Biochemist: The target is a DUF4878 domain-containing protein from Bacteroidota: MKRIGFYFLFLLFLLPACLPDKADKDEPGDSDIDAARDFIQAALRGNFKSAANYMLHDSANDERLDAVARMPRSADEKQGLWDATINIHERKLLNDSVSIIVYSNSYYKNNRDTLRVVKKDGAWLVDFKYLFDAHK

The starting binder is an 82-residue minibinder: SEERERRMARVLERLLRRAEAAAGEGLDEAAVEILRFYLRQKVNNDPEYLKIEEEGGGEEEEERLVREAVEVAREMAAERAR

In silico complex, binder last:
């Protein structure tokens, strides 16, 4: 009645096949959506200094974030954007360091925009200029 | 629909031309990209303009959108000058 060694051997064969995939998936690769959400949320709330913490810094991105920050908006629009929810419609990992995220917000619900998120030095950062490129 | 998208694209380009003219040389390339992004949001989400396709008209709502676009462009130019 003691066939425990046979069960352990069978279980060991199943366990190794599952472990490698899960270990590889524990990396910050899942944080591309988090970086995108944090960037979008901060921008919707007018917290552009905070939004910059989630952005890849280059001159094109910095110029565009500065221009958005200075955009005149009515009090009603500011409140609507502050209260807006974020809807992720698509996430596509192109490779280990580039992700494409299609989203909208509930205030401008008929607008779908596309963020590119890039991994640099172990952190996912929004490549903001990609949103404005008509030739993507 | 594809026809609605083409109509909205034509309206957006008209709004941009009027807004850019109102701003003169007060907007750099990045600011114009941001203005285009903003106006696209306004056009795509204007409930009265979205109804025009089946009801006809729309000159009054388009003129309202033009006035808003002009005001926004002038304010953007003023903010850059500060």
């Amino acid at each position: 009645m003691k066939r425990i060694g046979f069960y352990f051997l069978f279980l060991l064969f199943l366990l190794p096949a599952c472990l490698p995939d899960k270990a590889d998936k524990d990396e910050p690769g899942d944080s591309d959506i988090d970086a995108a959400r944090d960037f979008i949320q901060a921008a919707l709330r007018g917290n552009f200094k905070s939004a910059a913490n989630y952005m890849l810094h280059d001159s094109a991105n910095d110029e565009r974030l500065d221009a958005v920050a200075r955009m005149p908006r009515s009090a009603d629009e500011k409140q609507g954007l502050w209260d807006a929810t974020i809807n992720i419609h698509e996430r596509k990992l192109l490779n280990d360091s580039v992700s494409i995220i299609v989203y909208s917000n509930s205030y401008y619900k008929n607008n779908r925009d596309t963020l590119r998120v890039v991994k640099k030095d172990g952190a996912w950062l929004v490549d903001f200029k990609y949103l404005f490129d008509a030739h993507k | 629909s594809e026809e609605r998208e083409r109509r909205m694209a034509r309206v957006l380009e008209r709004l941009l031309r009027r807004a850019e003219a109102a701003a003169g040389e007060g907007l750099d390339e990045a600011a114009v990209e941001i203005l285009r992004f903003y106006l696209r949001q306004k056009v795509n989400n204007d409930p009265e303009y979205l109804k025009i396709e089946e009801e006809g008209g729309g000159e009054e709502e388009e003129e309202r959108l033009v006035r808003e676009a002009v005001e926004v462009a002038r304010e953007m130019a003023a903010e850059r000058a500060r």

Where do they meet?

Structural biologist: Mostly along binder helix 2. Its I34, F37 and Y38 cover a largely hydrophobic target patch that includes A67, V68, M71, L131 and F132. Binder E33 and R40 form salt bridges with target R64 and D113, while Q41, N44 and N45 meet the target loop from Y108 to N111. Binder helix 4 touches target M71 and P72. All these structures, and every change in binding we discuss, are computed rather than measured.

Biochemist: Binder M76, in helix 4, rests against target M71. Would M76L strengthen the predicted grip?

Structural biologist: No, it is predicted to weaken it. Leucine touches target A67 instead, and binder I34 loses target V68. The branched side chain may fit less well than flexible methionine.

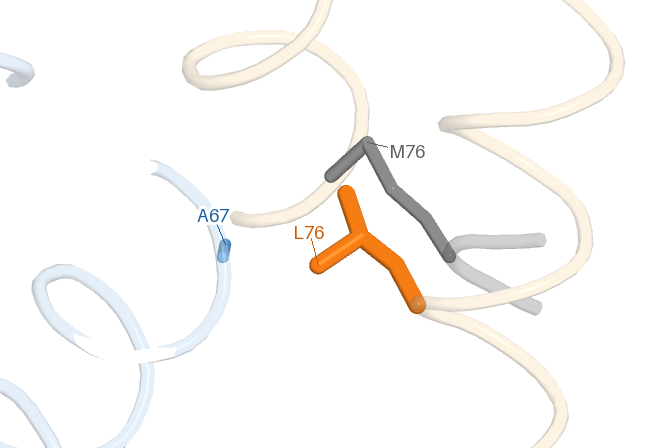
M76L by target A67, with the old binder overlaid on the new pose, the old side chain gray, the new one orange and target residues blue. These views use one predicted model apiece and draw its polar contacts as dashes; the text follows the consensus of the predictions, so the two can differ.

Biochemist: Binder E33 pairs with target R64 and touches F132. Sort E33R into one of three bins: stronger, weaker or no change.

Structural biologist: Weaker, by prediction. Arginine gains a salt bridge to target D133 and a hydrogen bond to the F132 backbone, but sits near R64. Trading attraction for repulsion there probably outweighs those gains.

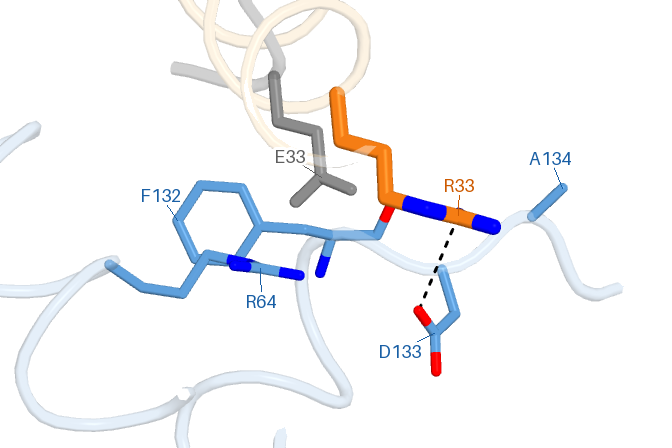
E33R with target R64, F132 and D133.

Biochemist: Binder Q41, in helix 2, lies against target Y108 and N111. Weaker or stronger with Q41K?

Structural biologist: Stronger in the model. Lysine keeps both contacts and adds a salt bridge to target D113, the likely source of the gain. This mutant becomes the parent sequence.

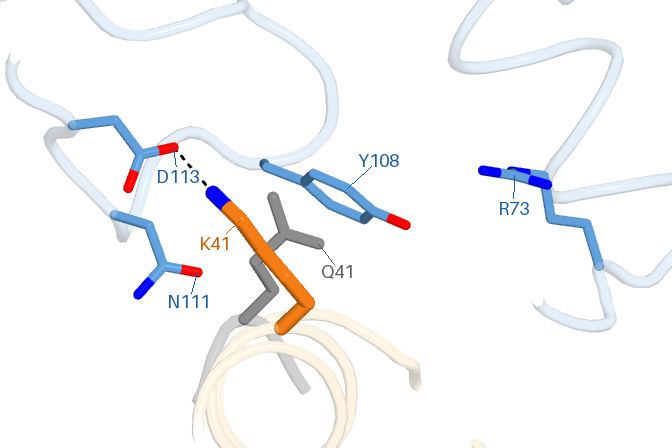
Q41K with target Y108, N111 and D113.

Biochemist: Binder E25, in helix 1, has no stable contact with the target. True or false: E25R makes a weaker binder.

Structural biologist: True, it is computed to be weaker. Arginine finds no partner either, and binder M76 loses its contact with target R64. The contacts offer no clear explanation.

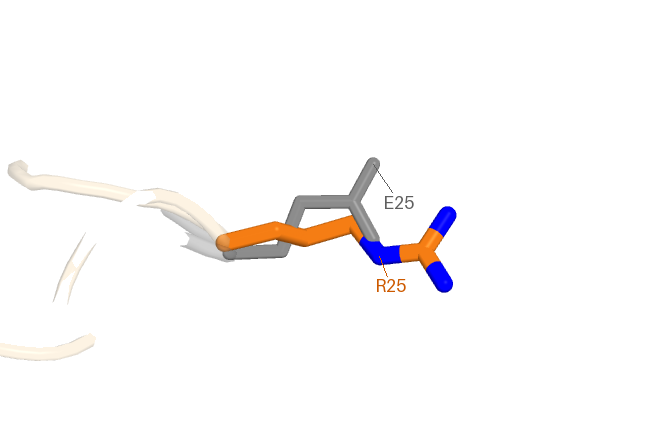
E25R, with no target residue near enough to draw.

Biochemist: In this parent sequence, M76 lies against target E63, R64 and A67. If it acquires M76R, which way would binding move?

Structural biologist: Sharply downward, the prediction says. Arginine keeps A67 and pairs with target D66, but comes close to positive R70. Repulsion and lost packing may both contribute.

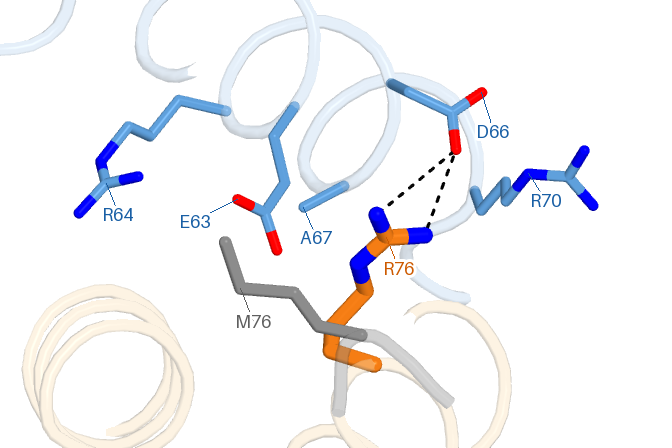
M76R with target E63, R64, D66, A67 and R70.

Biochemist: Back to binder E33, with its bridge to target R64 and contact with F132. Would E33W tighten the grip?

Structural biologist: No, the modelled grip weakens. Tryptophan touches target R64, V68, F128, L131 and F132 and hydrogen-bonds to the K129 backbone, but the pose shifts, and binder I34 and Y38 lose some packing. Both substitutions here remove the R64 bridge, suggesting that it matters.

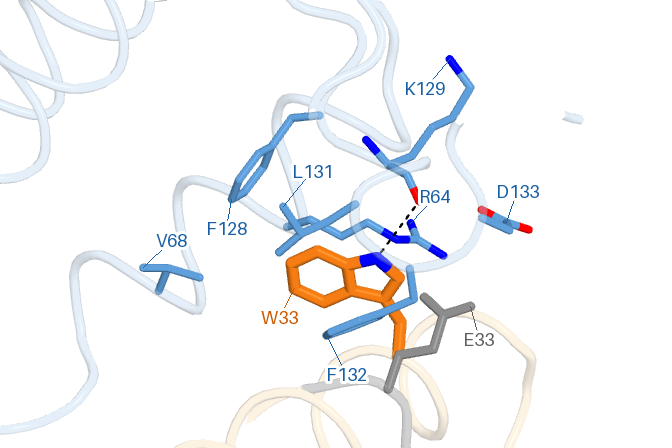
E33W with target R64, V68, F128, K129, L131 and F132.

Biochemist: Binder N44, in helix 2, hydrogen-bonds through its backbone to target N110. Which bin for N44M: stronger, weaker or unchanged?

Structural biologist: Essentially unchanged in the prediction. The bond persists, as a backbone interaction can with a different side chain, and methionine adds no contact. The parent sequence stays.

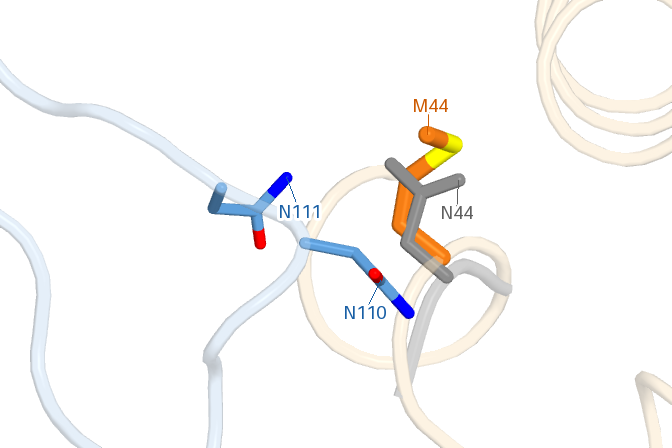
N44M with target N110 and N111.

Biochemist: Binder R80, in helix 4, leans on target E63 and forms a salt bridge with it. Weaker or stronger with R80L?

Structural biologist: Much weaker, as computed. Leucine makes no lasting target contact, and binder M76 also loses E63. The charge pair probably helps hold helix 4 in this pose.

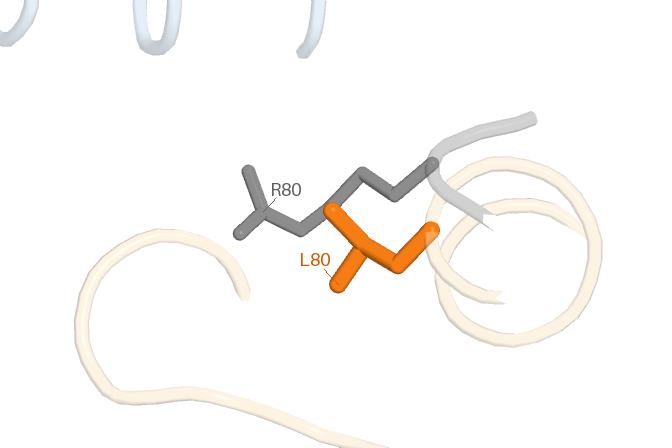
R80L, with the old binder overlaid on the new pose and no target residue near enough to draw.

Biochemist: Also in helix 4, binder E75 touches target R70 and pairs with its charge. True or false: E75L weakens binding.

Structural biologist: True, and the predicted loss is large. Leucine touches target P72 instead, while binder M76 loses target E63 and R64. A hydrophobic contact apparently cannot replace this salt bridge.

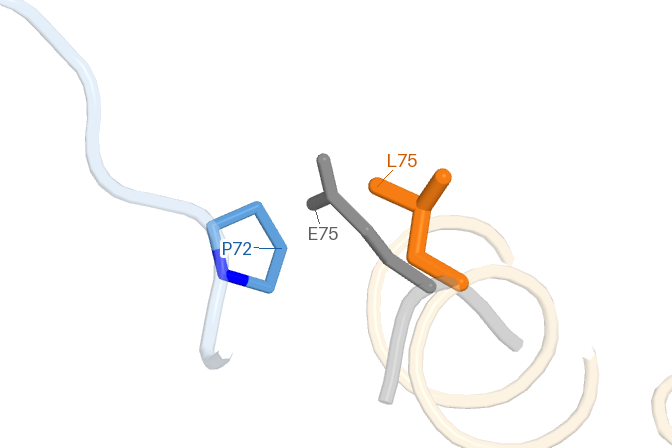
E75L by target P72, with the old binder overlaid on the new pose.

Biochemist: Suppose M76L comes again, now with K41 present and methionine touching target E63, R64 and A67. Which way would binding go?

Structural biologist: Far downward in the model. Leucine only grazes A67, and binder F37 and Y38 lose target M71 and P72, respectively. Together with M76R, this suggests that the position suits a long, flexible, uncharged side chain.

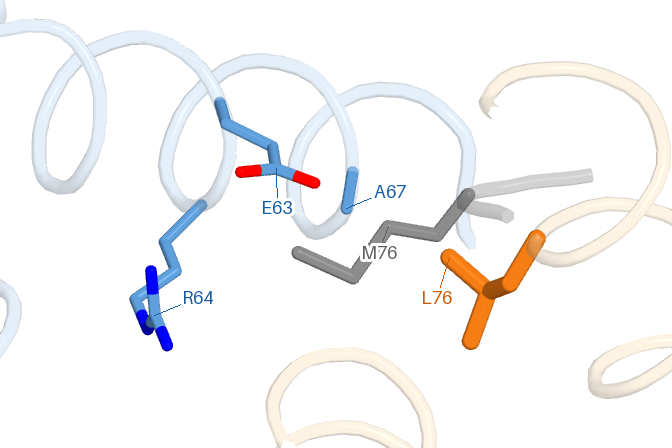
M76L with target E63, R64 and A67.

Biochemist: Binder V72, in helix 4, touches target M71. Would V72H strengthen the hold?

Structural biologist: No, predicted binding stays roughly where it was. Histidine contacts target A67, R70 and M71 and hydrogen-bonds to the A67 backbone, but losses elsewhere include binder K42's bridge to target E77. These changes may cancel, and valine stays.

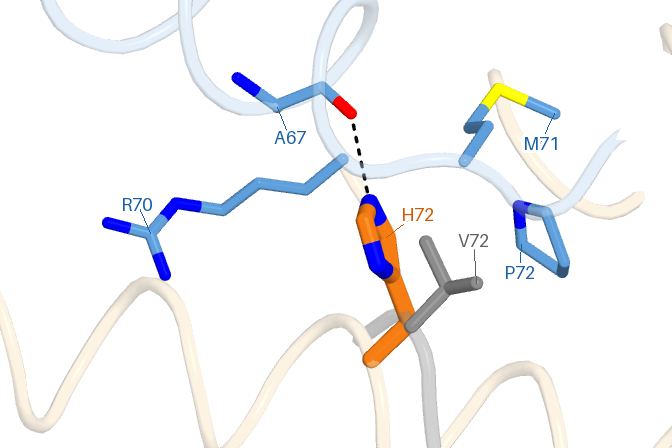
V72H with target A67, R70, M71 and P72.

Biochemist: Binder N44 still has its backbone bond to target N110. Where does N44R belong: stronger, weaker or no change?

Structural biologist: Stronger, by prediction. Arginine keeps that bond and lies against target N111. The pose shifts, bringing R18, A21 and E25 of binder helix 1 onto target P72, although binder R40 loses its D113 bridge. The gain may owe as much to repositioning as to the local contact. N44R joins Q41K in the parent sequence.

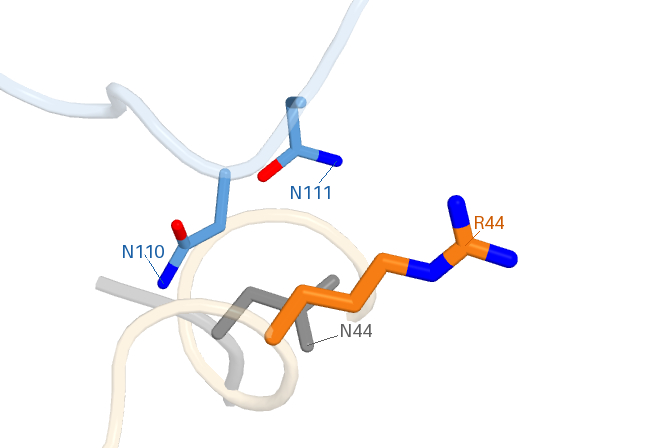
N44R with target N110 and N111.

Biochemist: Binder R18 now hydrogen-bonds to the backbone of target P72. Weaker or stronger with R18Y?

Structural biologist: Neither, in the model. Tyrosine makes the same bond and also rests on P72, while binder E25 loses that proline. It looks like an even exchange, and it is not carried forward.

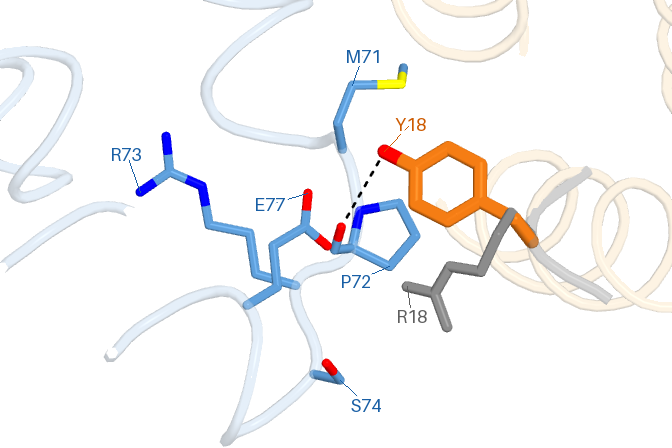
R18Y with target M71, P72, R73, S74 and E77.

Biochemist: In the parent sequence, E25 now touches target P72. True or false: E25S gives a weaker binder.

Structural biologist: True, it is predicted to be far weaker. Serine has no stable contact, and the pose shifts: binder R18 and A21 leave P72, and D28 loses its bridge to target R70. Since arginine also fared worse earlier, glutamate's charge may matter as well as its reach.

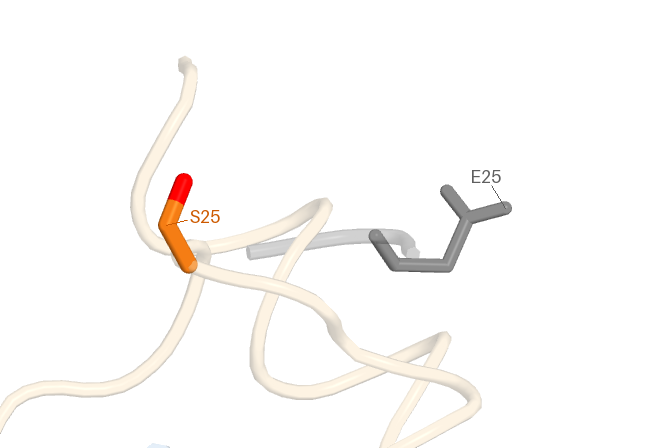
E25S, with the old binder overlaid on the new pose and no target residue near enough to draw.

Biochemist: Binder R44 touches target N111 and bonds through its backbone to N110. If the parent sequence acquires R44V, where would binding head?

Structural biologist: Steeply downward, as modelled. Valine touches both asparagines, but the backbone bond goes, the pose shifts and helix 1 leaves target P72. Asparagine, methionine and arginine all keep that bond, so valine's branching next to the backbone may disturb the local geometry.

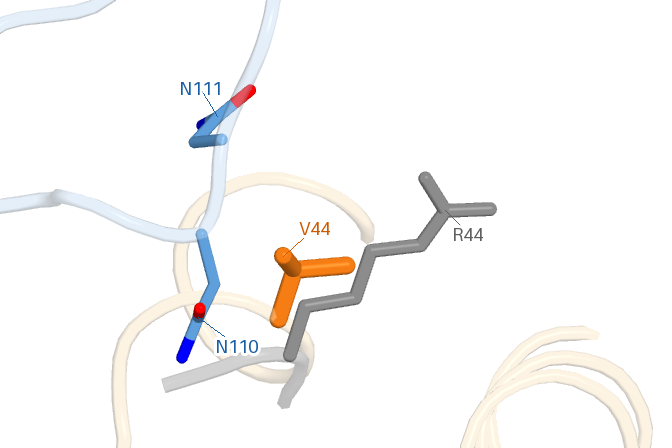
R44V with target N110 and N111.

Biochemist: Take binder R18 again, bonded to the target P72 backbone. Would R18M improve the grip?

Structural biologist: No, computed binding hardly moves. Methionine gives up the bond and touches target M71, while binder A22 reaches P72. The packing may compensate, or the bond may be worth little. Arginine stays.

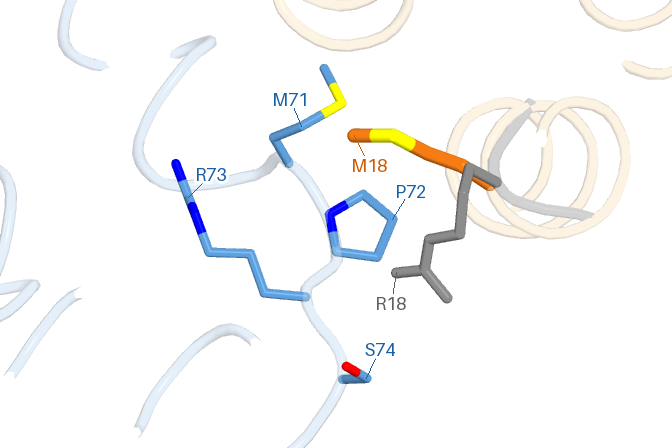
R18M with target M71, P72, R73 and S74.

Biochemist: And R18N, replacing that same partner of target P72: stronger, weaker or no change?

Structural biologist: No real change is predicted, so the parent sequence stands. Asparagine makes no persistent target contact, which suggests that the arginine's hydrogen bond contributes little.

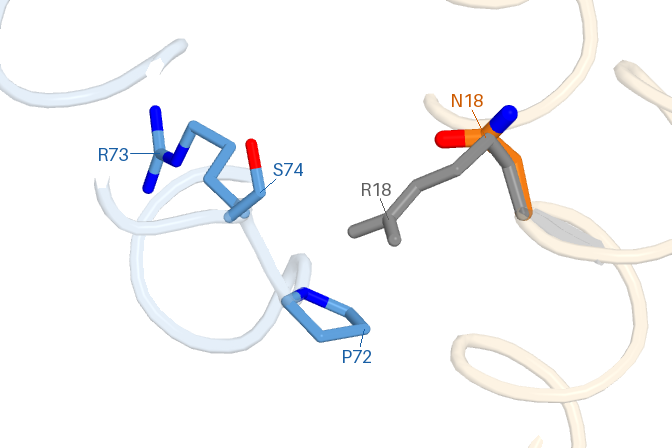
R18N with target P72, R73 and S74.

Biochemist: Binder I34, in helix 2, nestles among target R64, A67, V68, M71 and F132. Weaker or stronger with I34Y?

Structural biologist: Far weaker, by prediction. This mutant has no reliably modelled pose, so its contacts cannot be described. Tyrosine is probably too bulky and polar for the space that isoleucine fills.

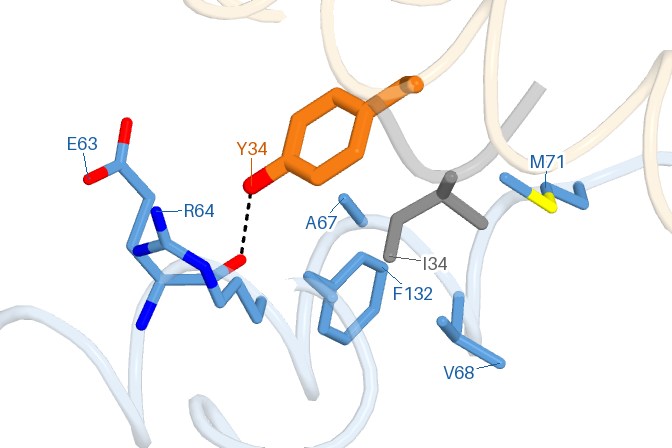
I34Y with target R64, A67, V68, M71 and F132.

Biochemist: Which sequence comes out best overall?

Structural biologist: The one carrying Q41K and N44R, which has a confidently modelled interface and is predicted to bind far better than the start: SEERERRMARVLERLLRRAEAAAGEGLDEAAVEILRFYLRKKVRNDPEYLKIEEEGGGEEEEERLVREAVEVAREMAAERAR

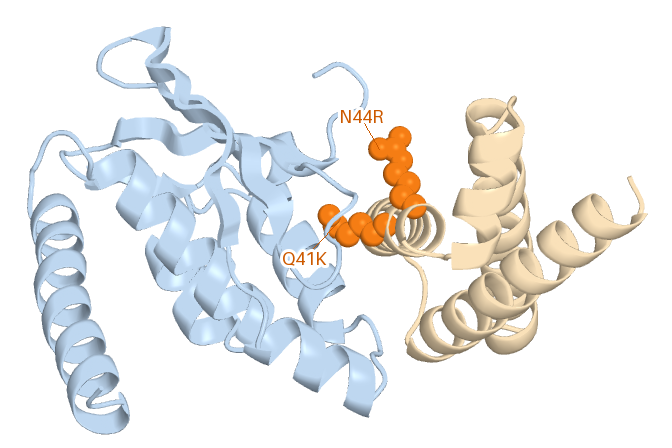
The final complex, with the target pale blue, the binder pale orange and the Q41K and N44R side chains as orange spheres.

Biochemist: So what does this target want from a binder?

Structural biologist: The predictions favor a hydrophobic center on helix 2, flanked by matched charges. Binder I34, L35, F37 and Y38 cover the patch around target M71 and F132. Only position 34 is varied among these, and it prefers isoleucine to tyrosine. Beside them, the favored residues are glutamate at 33 for target R64, lysine at 41 for D113, and arginine at 44 against N111. The backbone at 44 and binder N45 hydrogen-bond to that target loop.

On helix 1, the predictions favor keeping E25, while position 18 tolerates varied side chains. On helix 4, they favor acidic E75 facing target R70, flexible M76, and basic R80 facing target E63. That evidence comes from before N44R shifts the pose, and those residues make no steady contacts in the final interface.

They argue against trading salt bridges for hydrophobic side chains, placing positive charge beside target R64 or R70, and putting valine at 44 or leucine at 76. Extra contacts at one position need not improve predicted binding when others are lost elsewhere, so judge each substitution across the whole interface.